Side-chain requirements for a minibinder against an archaeal hydrogenase chaperone

The target is an archaeal HypC/HybG/HupF family chaperone involved in hydrogenase formation. The site considered here comprises its N-terminus, several strands with adjoining loops, and a helix near its C-terminus.

Target sequence: MCLAIPGKIIKIDGDTATIDYDGITKTAKITLITPKIGDHVLVHAGFAIEILKNKEKTNKLLENINDNK

Starting minibinder, 93 residues: SLREVLRSVQRLQRRVQEILEKRPEDESDEEFARKIRRAVEEVAREASDSAARDFMRSLIRQVAAAGEMSAESVREFLSILERIARALERRLS

Predicted starting complex, target first:
């Protein structure tokens, strides 16, 4: 089972957000937190679960994904 | 309601922790995954409102997609449930 994955909110439509994962988009529910367009969030089971507001935390997660270039 | 989602997450945490603690050493990862899926399904059935049921159904889909679960994978799942519970607690406070 995978850990939560980070993505960027690019659109909000009610309780559903469109999340960008480096060019691939998928929707997620935003009923557990209150994010804004432009926020980076962790997503698990189709729900956004945490807003990534710390630059170090966000950069570390993104670098781990990008290390597999 | 968010309180009912939190209550469901907490029930699931307790049940999954118990399954992990009581795991026989000779149990396959497939059998282990079945126990975890059953726990998620039981908590989903007990959920009292639609928000809690919808959230639990999403977990059922994710666990079913896994197929097999190691003890390490279940510990990761518990860690994610803890993060969800903390997010809900912050929202409700």
């Amino acid at each position: 089972m995978c850990l939560a994955i980070p993505g960027k909110i690019i659109k909000i439509d009610g309780d559903t957000a469109t999340i960008d994962y480096d060019g691939i988009t998928k929707t997620a529910k935003i009923t557990l937190i209150t994010p804004k367009i432009g926020d980076h969030v962790l997503v698990h089971a189709g729900f956004a679960i945490e807003i990534l507001k710390n630059k170090e935390k966000t950069n570390k997660l993104l670098e781990n994904i990008n290390d597999n270039k | 309601s968010l309180r009912e989602v939190l209550r469901s997450v907490q029930r699931l945490q307790r049940r999954v922790q118990e399954i992990l603690e009581k795991r026989p050493e000779d149990e396959s990862d497939e059998e282990f995954a079945r126990k975890i899926r059953r726990a998620v399904e039981e908590v989903a059935r007990e959920a009292s409102d639609s928000a809690a049921r919808d959230f639990m159904r999403s977990l059922i889909r994710q666990v079913a997609a896994a197929g097999e679960m190691s003890a390490e994978s279940v510990r990761e799942f518990l860690s994610i449930l803890e993060r969800i519970a903390r997010a809900l607690e912050r929202r409700l406070s």

All structures and binding effects described here are computational predictions, not laboratory measurements. The starting design has no reliable pose on the target. Each variant mutates the binder and is compared with the incumbent, the best design so far.

V5P+L59K+F77R decreases predicted affinity. These mutations lie in helices 1, 3 and 4, but neither design is placed reliably, so contacts cannot explain the decline.

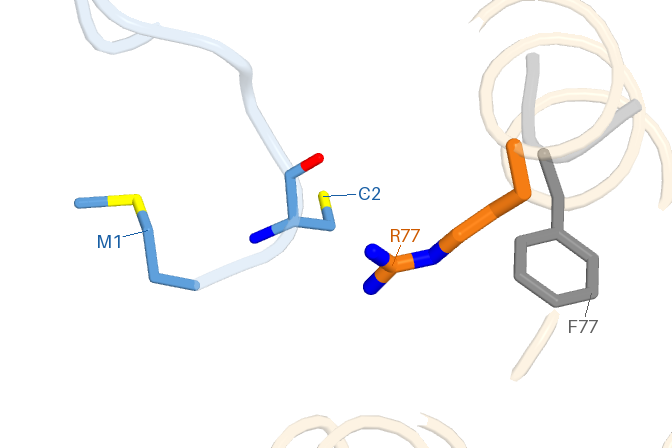
F77R near target M1 and C2, with the old binder laid onto the new pose (old side chain gray, new orange, target blue). Throughout, dashed lines are the polar contacts of just the one model drawn; the description keeps to bonds found in a majority of the models.

S73N+R83F+I84M, all in helix 4, is computed to be unfavorable. The pose remains uncertain, as does the cause.

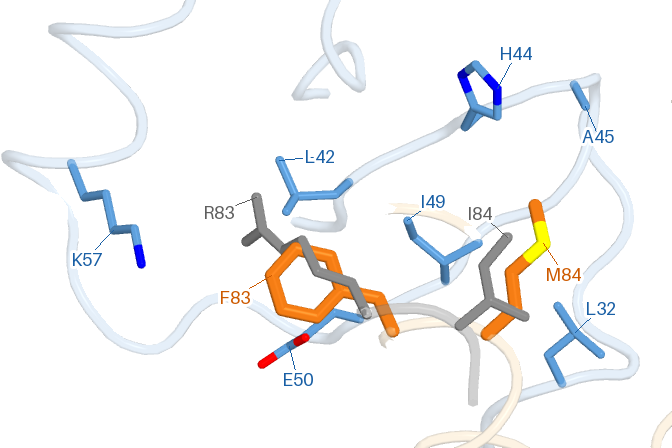
I84M and R83F near target L42, H44, I49 and E50.

With E76L+R83P, predicted affinity decreases. Proline may disrupt helix 4, although there is no dependable interface to inspect.

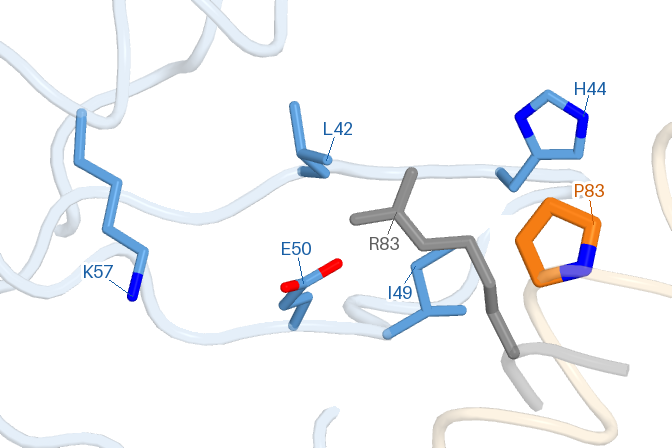
R83P near target L42, I49 and E50.

L59N, in helix 3, greatly increases predicted affinity and becomes the incumbent. The binder now takes a defined pose, with N59 hydrogen-bonding to target H44. A short amide plausibly gives this histidine a polar partner that leucine cannot provide. The earlier lysine is longer and charged, but its accompanying mutations prevent a direct comparison.

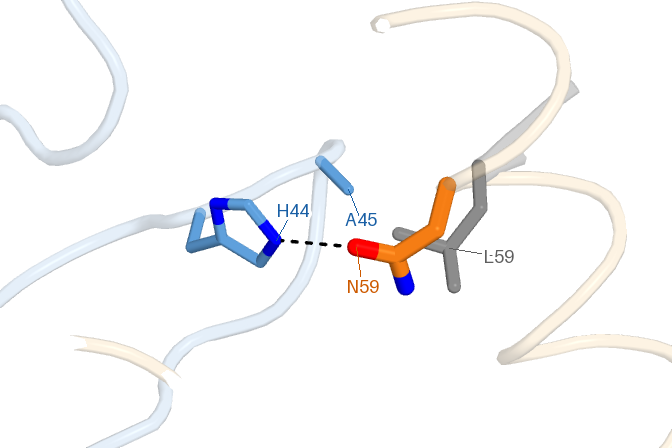
L59N beside target H44 and A45.

A66Y+E76A+R91L is computed to be unfavorable. Y66 packs against target M1, which alanine only grazed, and hydrogen-bonds to the backbone of target C2. However, position 76 shifts from target L3 to I65, and binder F77 also loses target L3. Leucine cannot reproduce the hydrogen bonds from R91 to target T34 and the target L32 backbone. These losses apparently outweigh the gains.

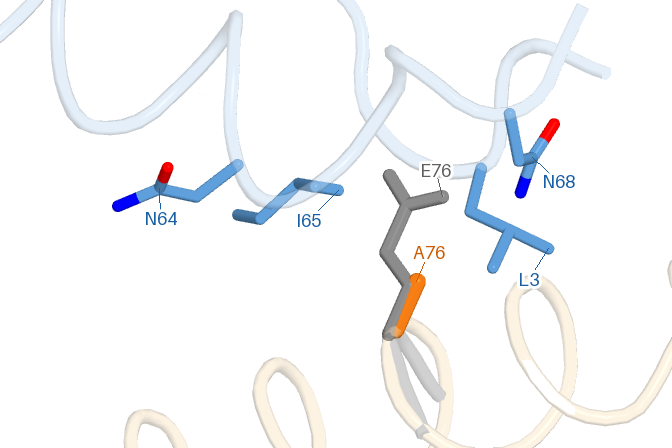
E76A near target L3 and I65, with the old binder laid onto the new pose.

Predicted affinity decreases sharply with M69I+E76I+R91D, and the pose becomes uncertain. M69, in a binder loop, had no persistent contact, whereas E76 lay against target L3 and R91 held the target's L32–T34 loop. Aspartate is short and lacks arginine's hydrogen-bond donors, making it a plausible but unisolated cause.

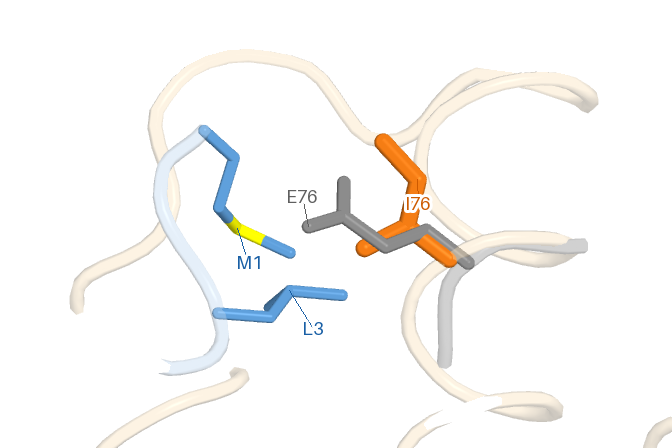
E76I near target M1 and L3, superimposed on the earlier pose.

M69Y+E76L decreases predicted affinity. Y69 reaches target M1, but position 76 exchanges target L3 for N68, and binder F77 again loses target L3. A new contact with the target's first residue seems a poor replacement for packing around that leucine.

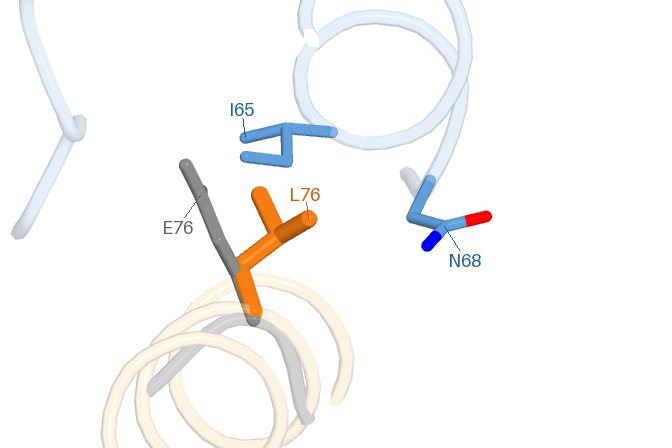
E76L near target I65 and N68, with the old binder laid onto the new pose.

R83Y+I84V+R91Q is computed to be strongly unfavorable, leaving no reliable pose. In the incumbent, R83 rests on target L42 and forms a salt bridge with target E50, while I84 covers target I49. The variant removes that charge, trims the hydrophobic contact and shortens the loop-binding side chain at 91; any of these could contribute.

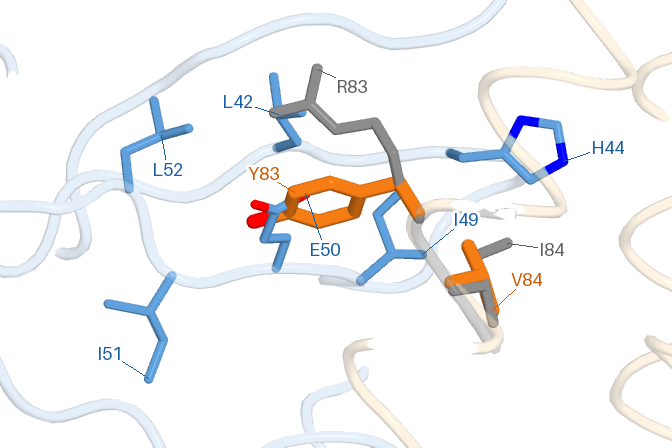
R83Y and I84V near target L42, I49 and E50, superimposed on the earlier pose.

F55M produces a large decrease in predicted affinity. From helix 3, phenylalanine spans target L32, H44 and F47, whereas methionine keeps only F47. Binder L2 also loses target L32, and R91 trades its hydrogen bond to that residue for packing. The broad, rigid ring appears to organize this patch as a flexible chain cannot.

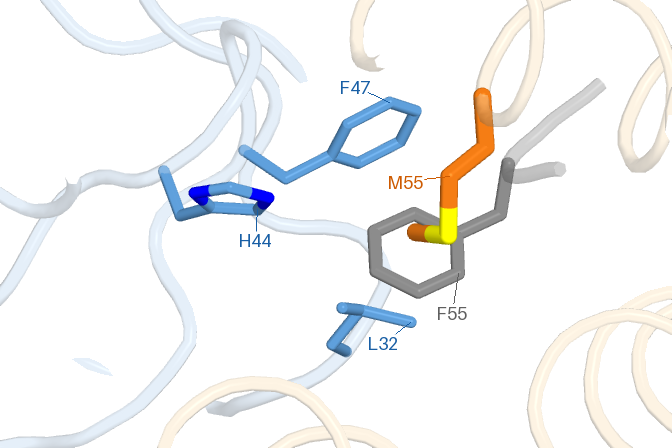
F55M among target L32, H44 and F47.

With A51L+I80V+A87T, predicted affinity increases, and all three mutations are carried forward. L51 packs against target L32, where alanine had no lasting contact. T87 turns a marginal contact with target I49 into a hydrogen bond to its backbone, and V80 retains target L3, A4 and H44. Binder Q62 also gains a bond to the target C2 backbone. The benefit probably comes from extending the interface while preserving its center.

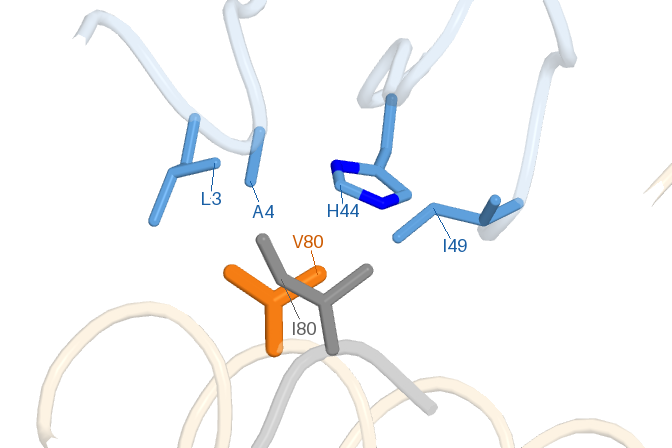
I80V near target L3, A4, H44 and I49.

D54M+V80Y+R91Y greatly decreases predicted affinity, and the binder is no longer placed reliably. D54 only brushed target F47, but tyrosine may overfill the space V80 occupied beside target L3 and H44. Replacing R91 also puts its loop hydrogen bonds at risk.

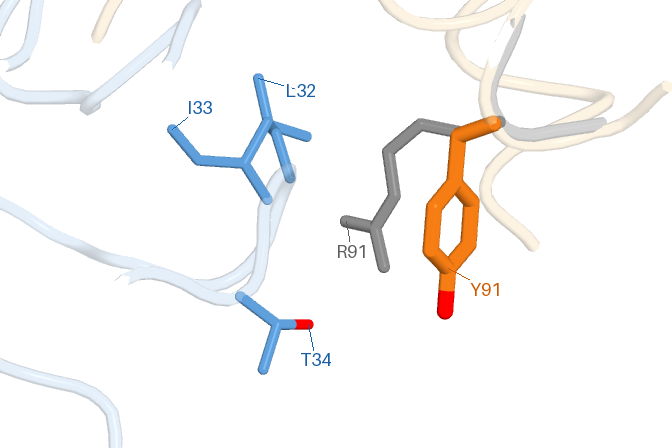
R91Y beside target L32, I33 and T34, superimposed on the earlier pose.

D54E+Q62M, in helix 3, is computed to be favorable and becomes the incumbent. Longer by one methylene, E54 forms a salt bridge with target K29 and packs against target F47. M62 gives up glutamine's contacts with target M1, C2 and A45, including backbone hydrogen bonds, to lie against target L3 and H44. Binder E76 gains a hydrogen bond to the target L3 backbone, and I84 reaches target H44. Charge pairing and nonpolar packing may both help, but their shares are unresolved.

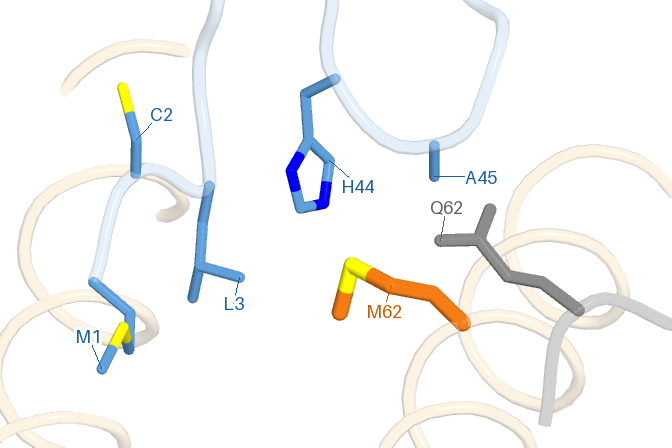
Q62M near target M1, C2, L3, H44 and A45.

For L51R+F55Y+E72Y, predicted affinity decreases steeply and the defined pose is lost. Arginine puts a charge where leucine met target L32, and tyrosine adds a hydroxyl to the closely surrounded ring at 55. Either seems a likelier cause than replacing E72, which scarcely reached target N68.

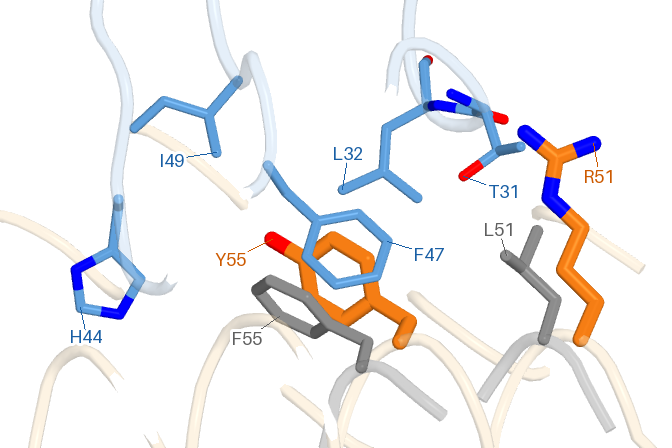
F55Y and L51R near target L32, H44 and F47, superimposed on the earlier pose.

F55V+S58W is computed to be highly unfavorable, again without a dependable pose. Valine probably cannot span the phenylalanine's patch, while tryptophan may crowd target A45 and F47, against which the small serine fitted.

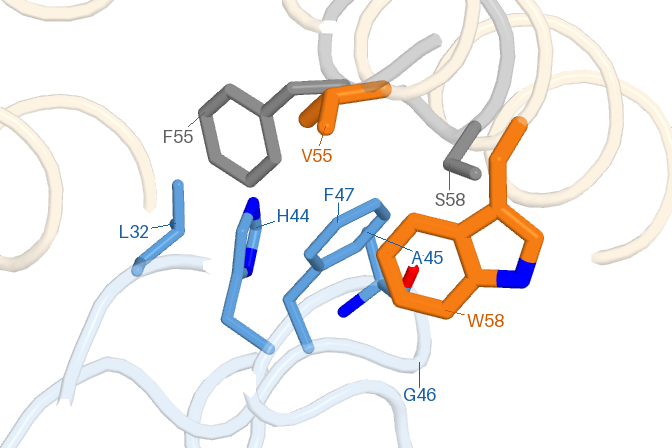
S58W and F55V near target L32, H44, A45 and F47, superimposed on the earlier pose.

R61D+E76M+V80I leaves predicted affinity essentially unchanged, so the incumbent stays. Binder position 61 has no stable contact in either form. M76 leaves target L3 and its backbone for target I65, N66 and D67, and I80 adds target A4, while binder F77 loses target L3. These exchanges may roughly cancel.

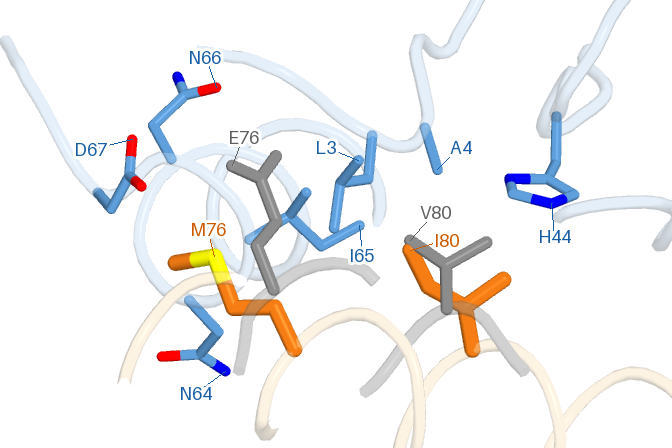
E76M and V80I near target L3, A4, H44, I65, N66 and D67.

E76M+V80I is computed to be about neutral and is not retained. M76 again moves from target L3 to I65, I80 adds target A4, and F77 loses target L3. The similar result without R61D suggests that this mutation matters little.

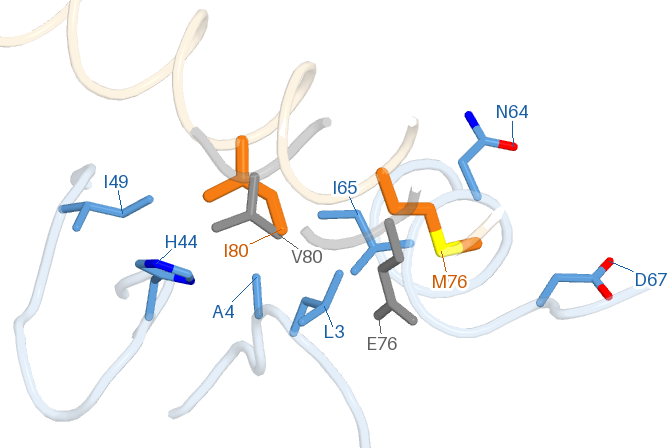
E76M and V80I near target L3, A4, H44 and I65.

The best design overall carries A51L+D54E+L59N+Q62M+I80V+A87T. It has a confidently modelled interface and far higher predicted affinity than the start.

Final sequence: SLREVLRSVQRLQRRVQEILEKRPEDESDEEFARKIRRAVEEVAREASDSLAREFMRSNIRMVAAAGEMSAESVREFLSVLERIARTLERRLS

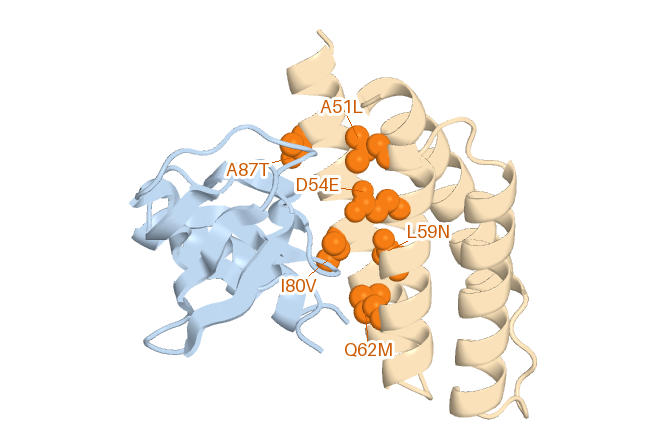
The final complex, with the target pale blue, the binder pale orange and side chains that differ from the start as orange spheres.

The predictions favor a binder whose helices 3 and 4 surround target H44. The clearest evidence, from single mutations, supports asparagine at 59 to hydrogen-bond with that histidine and phenylalanine at 55 to span target L32, H44 and F47. Combined mutations and modelled contacts suggest a nonpolar surround: L51 against target L32, I84 against target I49, and M62, F77 and valine or isoleucine at 80 against target L3, with a small residue at 58.

Around this center, the favored design pairs E54 with target K29 and R83 with target E50, while T87 bonds to the target I49 backbone and R91 to the target's L32–T34 loop. Glutamate at 76 engages target L3, although methionine is tolerated alongside I80. The predictions argue against replacing F55 and, less directly, against losing either arginine, placing a charge at 51, putting bulky aromatics at 58 or 80, or introducing proline into the helices.